The target is an AsnC family transcriptional regulator from Sphingomonadaceae, or possibly one domain of it. Its site combines a helical face with a neighboring strand and adjoining loops, and the binder is a nanobody.

Target sequence: MMQRFFIFVQAATGKASELGVAIAKSRISYIKDISSISGKWDLLLRVEIDGRRDVSQDVISQLFRFPNIVKTKTVVAYAVYDPADYTLEDDFD

Starting nanobody: QVQLQESGGGLVQAGESLRLSCAASGGTSSIYRMGWFRQAPGKEREFVASISVSKGTPYAMDFVKGRFTISRDNSKNTLYLQMNSLKPEDTAVYYCAAIVQINDNGGTINEAYWGQGTQVTVSS

Residues are numbered sequentially along each chain, not by an antibody scheme. All structures and outcomes here were predicted by computation, and none was tested experimentally.

On the target, the helical face runs from Val55 to Arg65 and the strand from Val70 to Val75. The starting nanobody laid CDR3 along that strand, pairing the backbones of its Thr108 and Asn110 with target Thr74 and Thr72. Its framework residues Phe37 and Trp114 rested against target Phe64.

The first step, Y32R/D104W, was strongly disfavored by the calculation. Binder Tyr32, in CDR1, had made no consistent contact, while Asp104, in CDR3, had formed a salt bridge with target Lys73. Tryptophan cannot keep that bridge, and arginine added positive charge near an already basic site. The variant could not be placed reliably, however, and the two effects could not be separated.

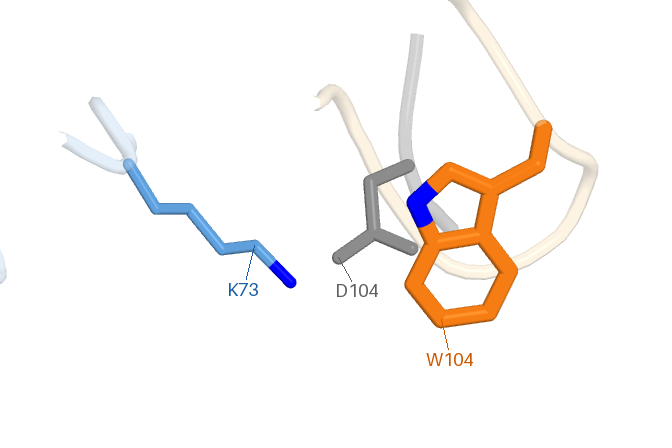
D104W near target Lys73, overlaid on the earlier pose, with the old side chain gray, the new one orange and target residues blue. These views use one predicted model apiece and draw its polar contacts as dashes; the description keeps to bonds found in a majority of the models.

The calculation also went heavily against R33P/E111V. In the binder, CDR1 Arg33 had grazed target Gln57 and Ser61, and CDR3 Glu111 had lain against target Lys71. Proline restricts the backbone, and valine removes a negative charge beside a lysine. Either might have mattered, but there was no trustworthy pose to inspect.

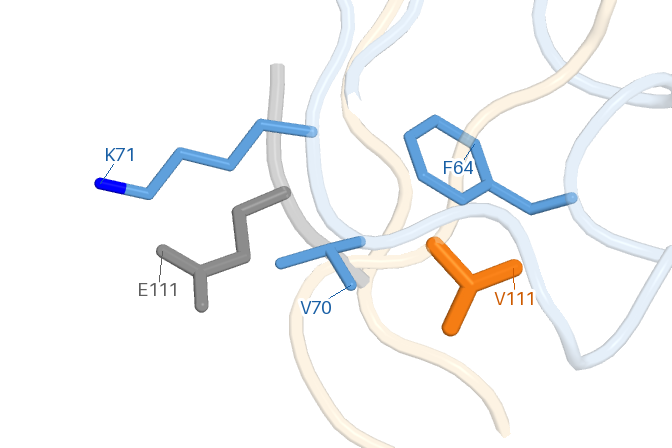
E111V overlaid on the earlier pose, with target Phe64, Val70 and Lys71.

T108I was strongly favored and became the running best. This CDR3 position kept its backbone hydrogen bond to target Thr74, while the pose shifted and binder Arg33 gained a hydrogen bond to target Gln57. Isoleucine retains threonine's strand-friendly branching but is larger and nonpolar, so it may have seated the paired strand better. No new contact of its own accounted for the gain at this stage.

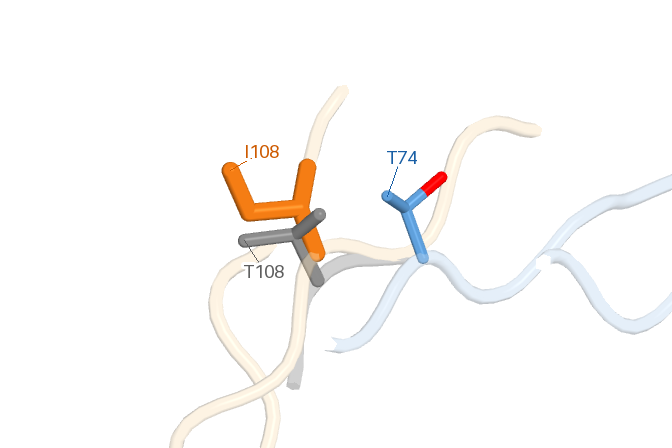
T108I beside target Thr74.

Next came Y59H, which the calculation favored, and it was carried forward too. In CDR2, the tyrosine had brushed target Gln57, and the smaller histidine brushed Arg65 instead. Binder Tyr32 gained a hydrogen bond to the backbone of target Gln57, while binder Arg33 lost its bond to that residue and Phe37 left target Phe64. The benefit was probably indirect, since position 59 itself made so little contact.

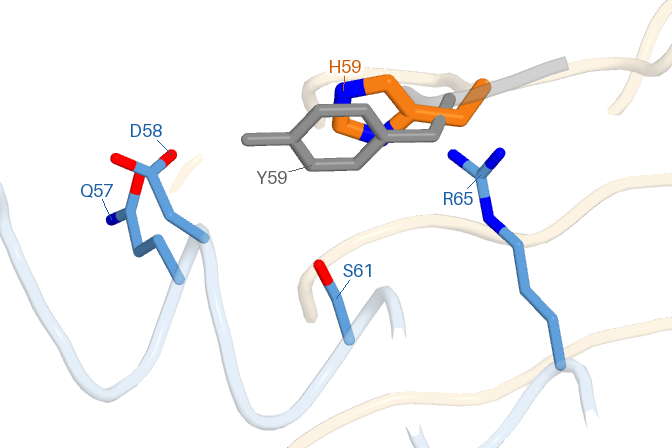
Y59H with target Gln57, Asp58, Ser61 and Arg65.

G107P/N110K was disfavored by a wide margin. In CDR3, Gly107 had skimmed target Lys73 to Val75, and Asn110 had touched target Ile60 and Phe64 while pairing with Thr72. The variant yielded no dependable complex. Proline could have distorted the approach to the strand, or lysine could have sat badly against nonpolar neighbors.

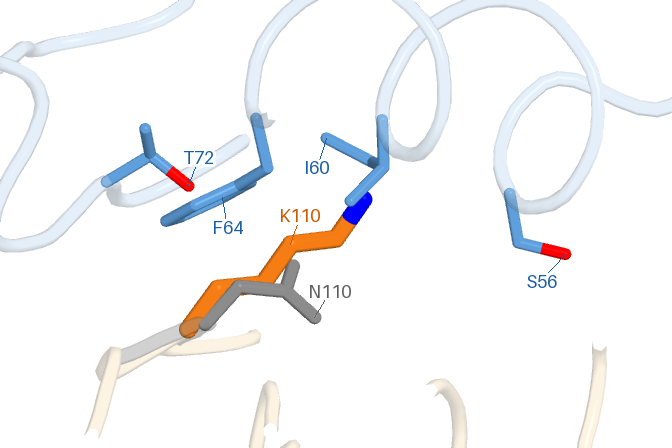
N110K overlaid on the earlier pose, with target Ser56, Ile60, Phe64 and Thr72.

The calculation was indifferent to I109V, so the running best stood. Valine lay against target Lys71 and Lys73 just as this CDR3 isoleucine had. A shorter branched side chain apparently sufficed to meet the nonpolar stems of those lysines.

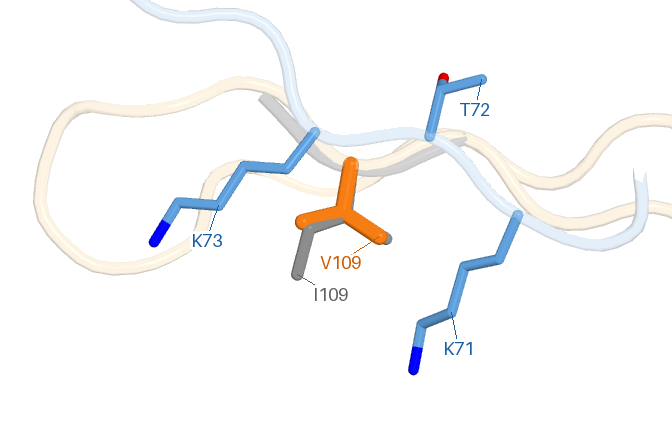
I109V with target Lys71, Thr72 and Lys73.

The following step, I109V/A112G, was sharply disfavored. Binder Ala112, in CDR3, had touched target Phe64 and hydrogen-bonded to Val70 through its backbone. Glycine kept the bond but lost the Phe64 contact, the pose moved, and binder Val109 no longer reached target Lys71. Because I109V alone had been neutral, the glycine was the likely cause, at least in this pairing. It removed a methyl group and probably loosened the paired strand.

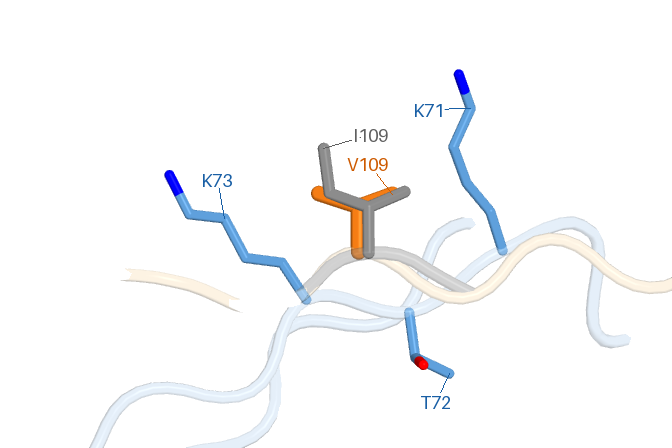
I109V beside target Lys71, Thr72 and Lys73.

I99R was neither favored nor disfavored, and was not kept. Like the isoleucine at this CDR3 position, arginine contacted target Phe64, and it added hydrogen bonds to the backbone of Leu63, Phe64 and Phe66. Around it, binder Arg33 and Phe37 gained contact with Phe64 while Asn110 and Ala112 lost theirs. The new bonds may only have offset the cost of accommodating a long, charged side chain.

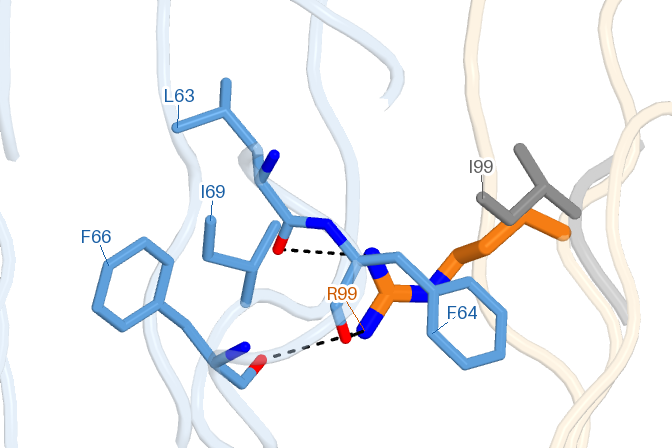
I99R with target Leu63, Phe64, Phe66 and Ile69.

With Y32A, the calculation strongly favored the running best over the variant. The binder's tyrosine had by now been lying against target Ser56 and hydrogen-bonding to the backbone of Ser56 and Gln57. Alanine held none of these contacts, and the pose shifted. This single swap suggested that the tyrosine's reach and hydroxyl group helped anchor CDR1 to the helix.

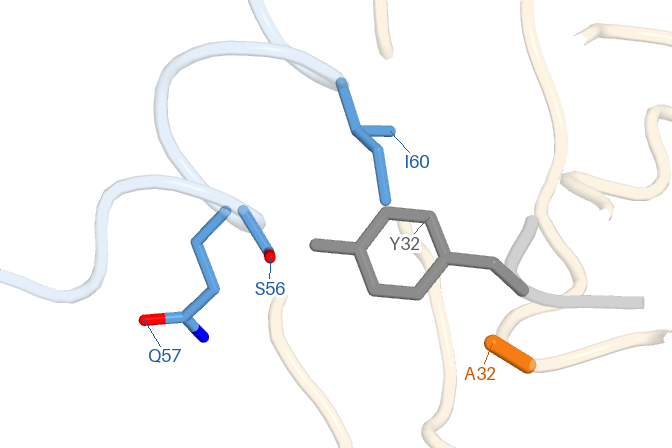
Y32A with target Ser56, Gln57 and Ile60.

N110L left the calculation essentially unmoved and was set aside. Leucine preserved the backbone bond to target Thr72 and the contact with Phe64, exchanging Ile60 for Ser61. Binder Arg33 gained a salt bridge to target Asp58, while Tyr32 lost its bond to target Gln57. The asparagine's amide thus seemed dispensable as long as the backbone pairing survived.

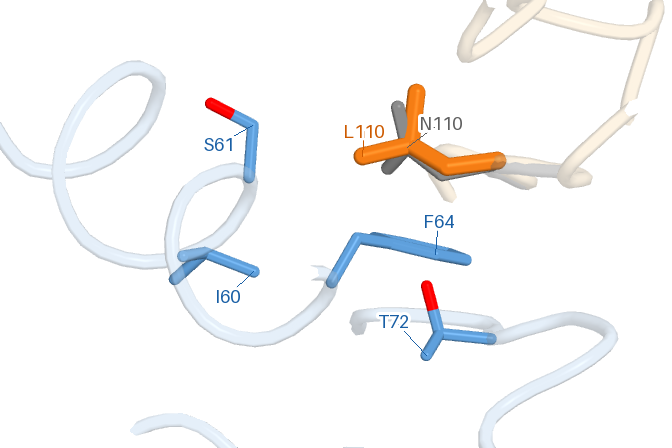
N110L with target Ile60, Ser61, Phe64 and Thr72.

The pair I109N/E111F was heavily disfavored. In CDR3, Asn109 still touched target Lys73 but no longer Lys71, and Phe111 lay against Lys71 as the glutamate had. Such modest contact changes did not explain the size of the drop. Asparagine suits strands less well than isoleucine, and phenylalanine gave up charge complementarity with the lysine, but neither swap was tested alone.

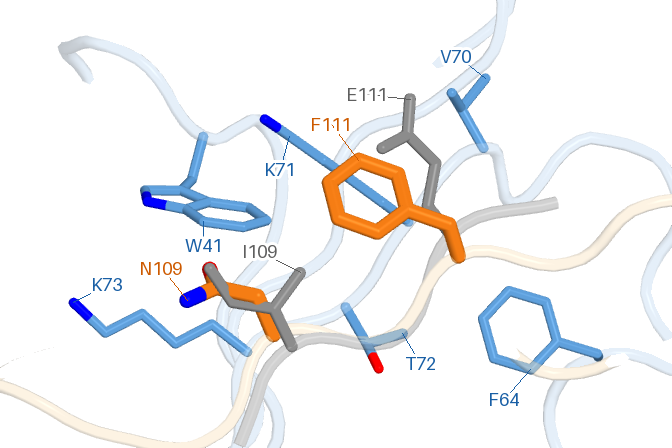
I109N/E111F with target Trp41, Phe64 and Val70 to Lys73.

For I99V the calculation showed no real preference, and the running best was unchanged. Valine maintained the contact with target Phe64. Together with the arginine result, this suggested that binder position 99 tolerated quite different sizes and chemistries.

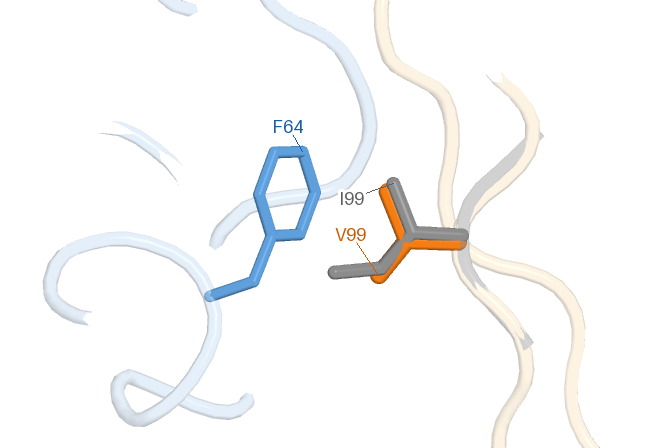
I99V beside target Phe64.

Q101D was strongly disfavored. This CDR3 glutamine had only grazed target Ser56, and the shorter aspartate made no lasting contact, while binder Tyr32 lost its bond to the backbone of target Gln57. That bond had also vanished harmlessly with N110L, so its loss was hardly a full explanation. A negative charge may have been poorly accommodated at the edge of the interface.

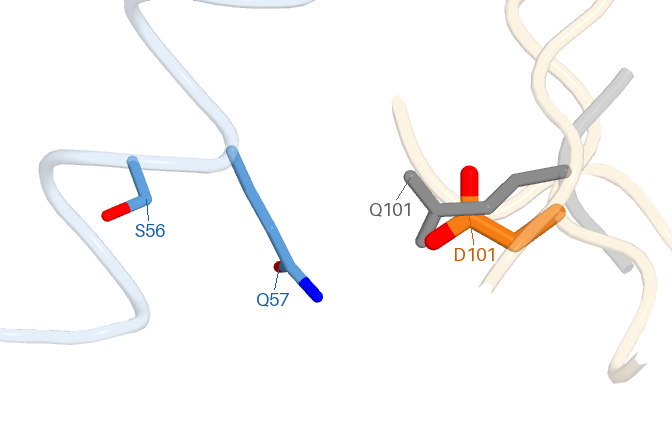
Q101D with target Ser56 and Gln57.

The calculation favored I99A/G107I, which became the running best. Where the glycine had merely skimmed the target strand, binder Ile107 lay against Lys73 and Val75. Ala99 still touched target Phe64, and binder Arg33 and Phe37 closed in on that ring. Meanwhile, binder Asp104 lost its salt bridge to target Lys73, and Ile109 lost contact with Lys71. Added nonpolar contact along the strand was a plausible source of the gain, but the smaller residue at 99 could also have helped.

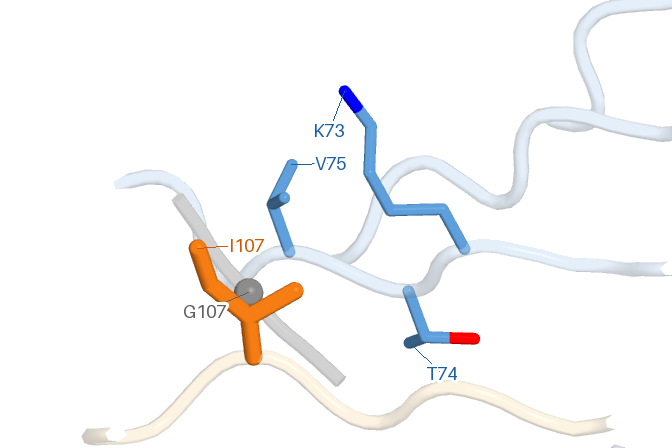
G107I with target Lys73, Thr74 and Val75.

S52I/N110H was disfavored by the calculation. Binder position 52, in CDR2, had no persistent target contact with either side chain, and His110 kept the asparagine's contact with target Ile60 and backbone bond to Thr72. The notable loss was binder Tyr32's hold on target Ser56. Either swap might have displaced it indirectly.

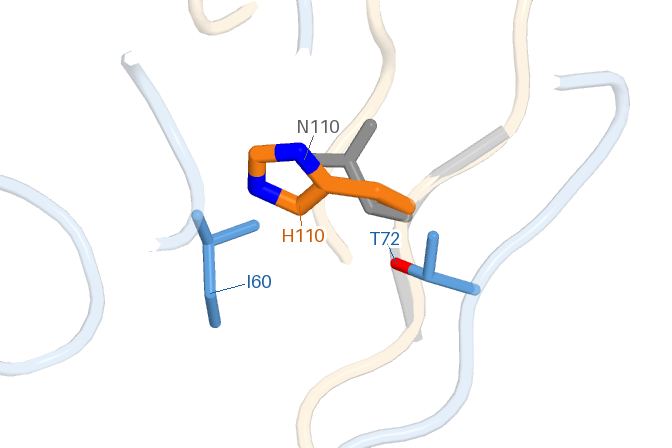
N110H with target Ile60 and Thr72.

A double swap in CDR1, Y32R/R33K, was disfavored by a large margin. Binder Lys33 contacted target Phe64 as the arginine had, but Arg32 kept none of the tyrosine's interactions with target Ser56, Gln57 and Ser61. Binder Ile108 also lost a contact with target Ile60. The resemblance to Y32A pointed toward the missing tyrosine, though a contribution from the lysine could not be excluded.

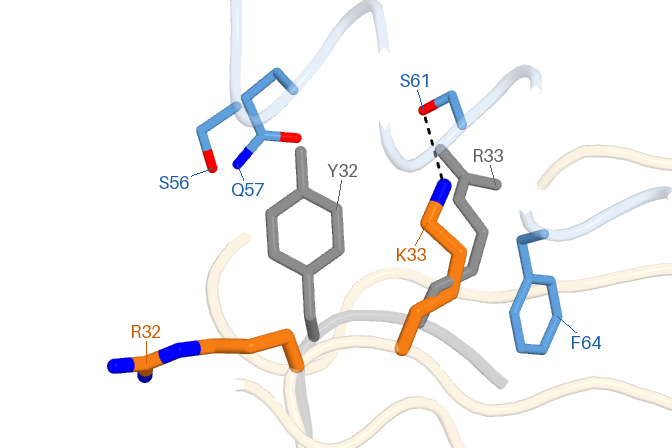
Y32R/R33K with target Ser56, Gln57, Ser61 and Phe64.

The calculation came down strongly against R33F/M34P, also in CDR1. Binder Phe33 gave up the arginine's contact with target Phe64 and only brushed Ser61, while Pro34 met Phe64 more closely than methionine had. CDR2 gained contacts with target Gln57, Asp58 and Arg65, but binder Tyr32 lost Ser56 and Phe37 lost Phe64. The pair may have reshaped CDR1 at the expense of more useful interactions.

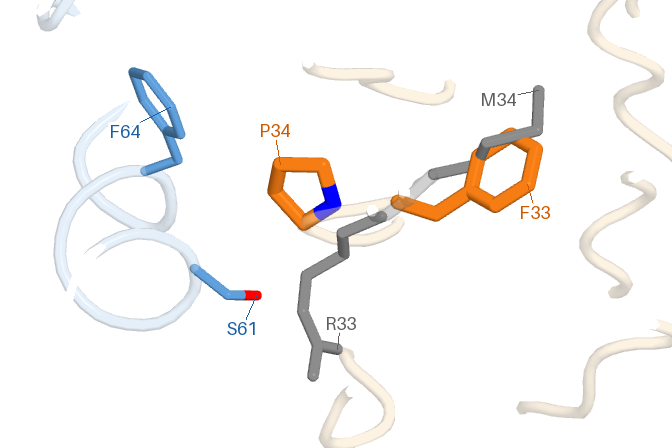
R33F/M34P with target Ser61 and Phe64.

The best design overall therefore carried Y59H/I99A/G107I/T108I. The calculation strongly favored it over the start and predicted its interface with confidence.

Final nanobody: QVQLQESGGGLVQAGESLRLSCAASGGTSSIYRMGWFRQAPGKEREFVASISVSKGTPHAMDFVKGRFTISRDNSKNTLYLQMNSLKPEDTAVYYCAAAVQINDNGIIINEAYWGQGTQVTVSS

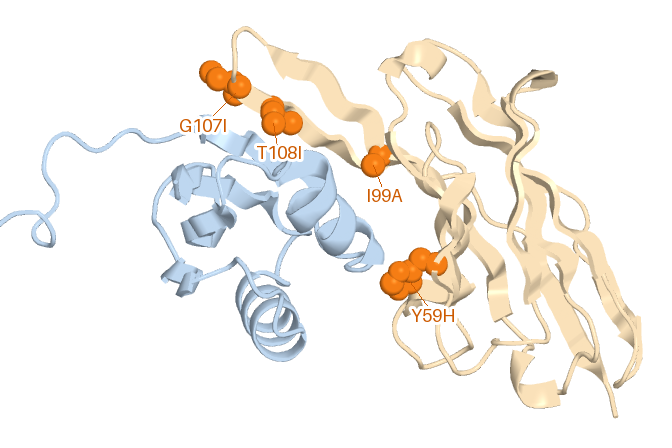
The whole final complex, with the target pale blue, the binder pale orange and side chains that differ from the start as orange spheres.

For this target, the predictions favor a CDR3 that pairs with the exposed strand, with the backbones of binder residues 108, 110 and 112 bonding to target Thr74, Thr72 and Val70. Branched nonpolar side chains suit this stretch. Isoleucine at 108, which ended up against target Ile60, gave the clearest gain. Isoleucine at 107 covered target Lys73 and Val75, though it was never tested alone, and isoleucine or valine served at 109. Position 110 accepted asparagine or leucine, while Glu111 beside target Lys71 and Ala112 are best retained.

On the helix, the predictions favor binder Tyr32 reaching the backbone of target Ser56 and Gln57, with a neutral Gln101 bonding to Ser56 and histidine over tyrosine at 59. Target Phe64 is best kept enclosed, here by binder Arg33, Phe37, Phe47, Ser50 and the tolerant position 99. They argue against replacing Tyr32, or placing aspartate at 101 or glycine at 112. Prolines in CDR1 or CDR3 also warrant caution, although each arrived with a second swap. Extra hydrogen bonds or salt bridges did not in themselves make a design more favored.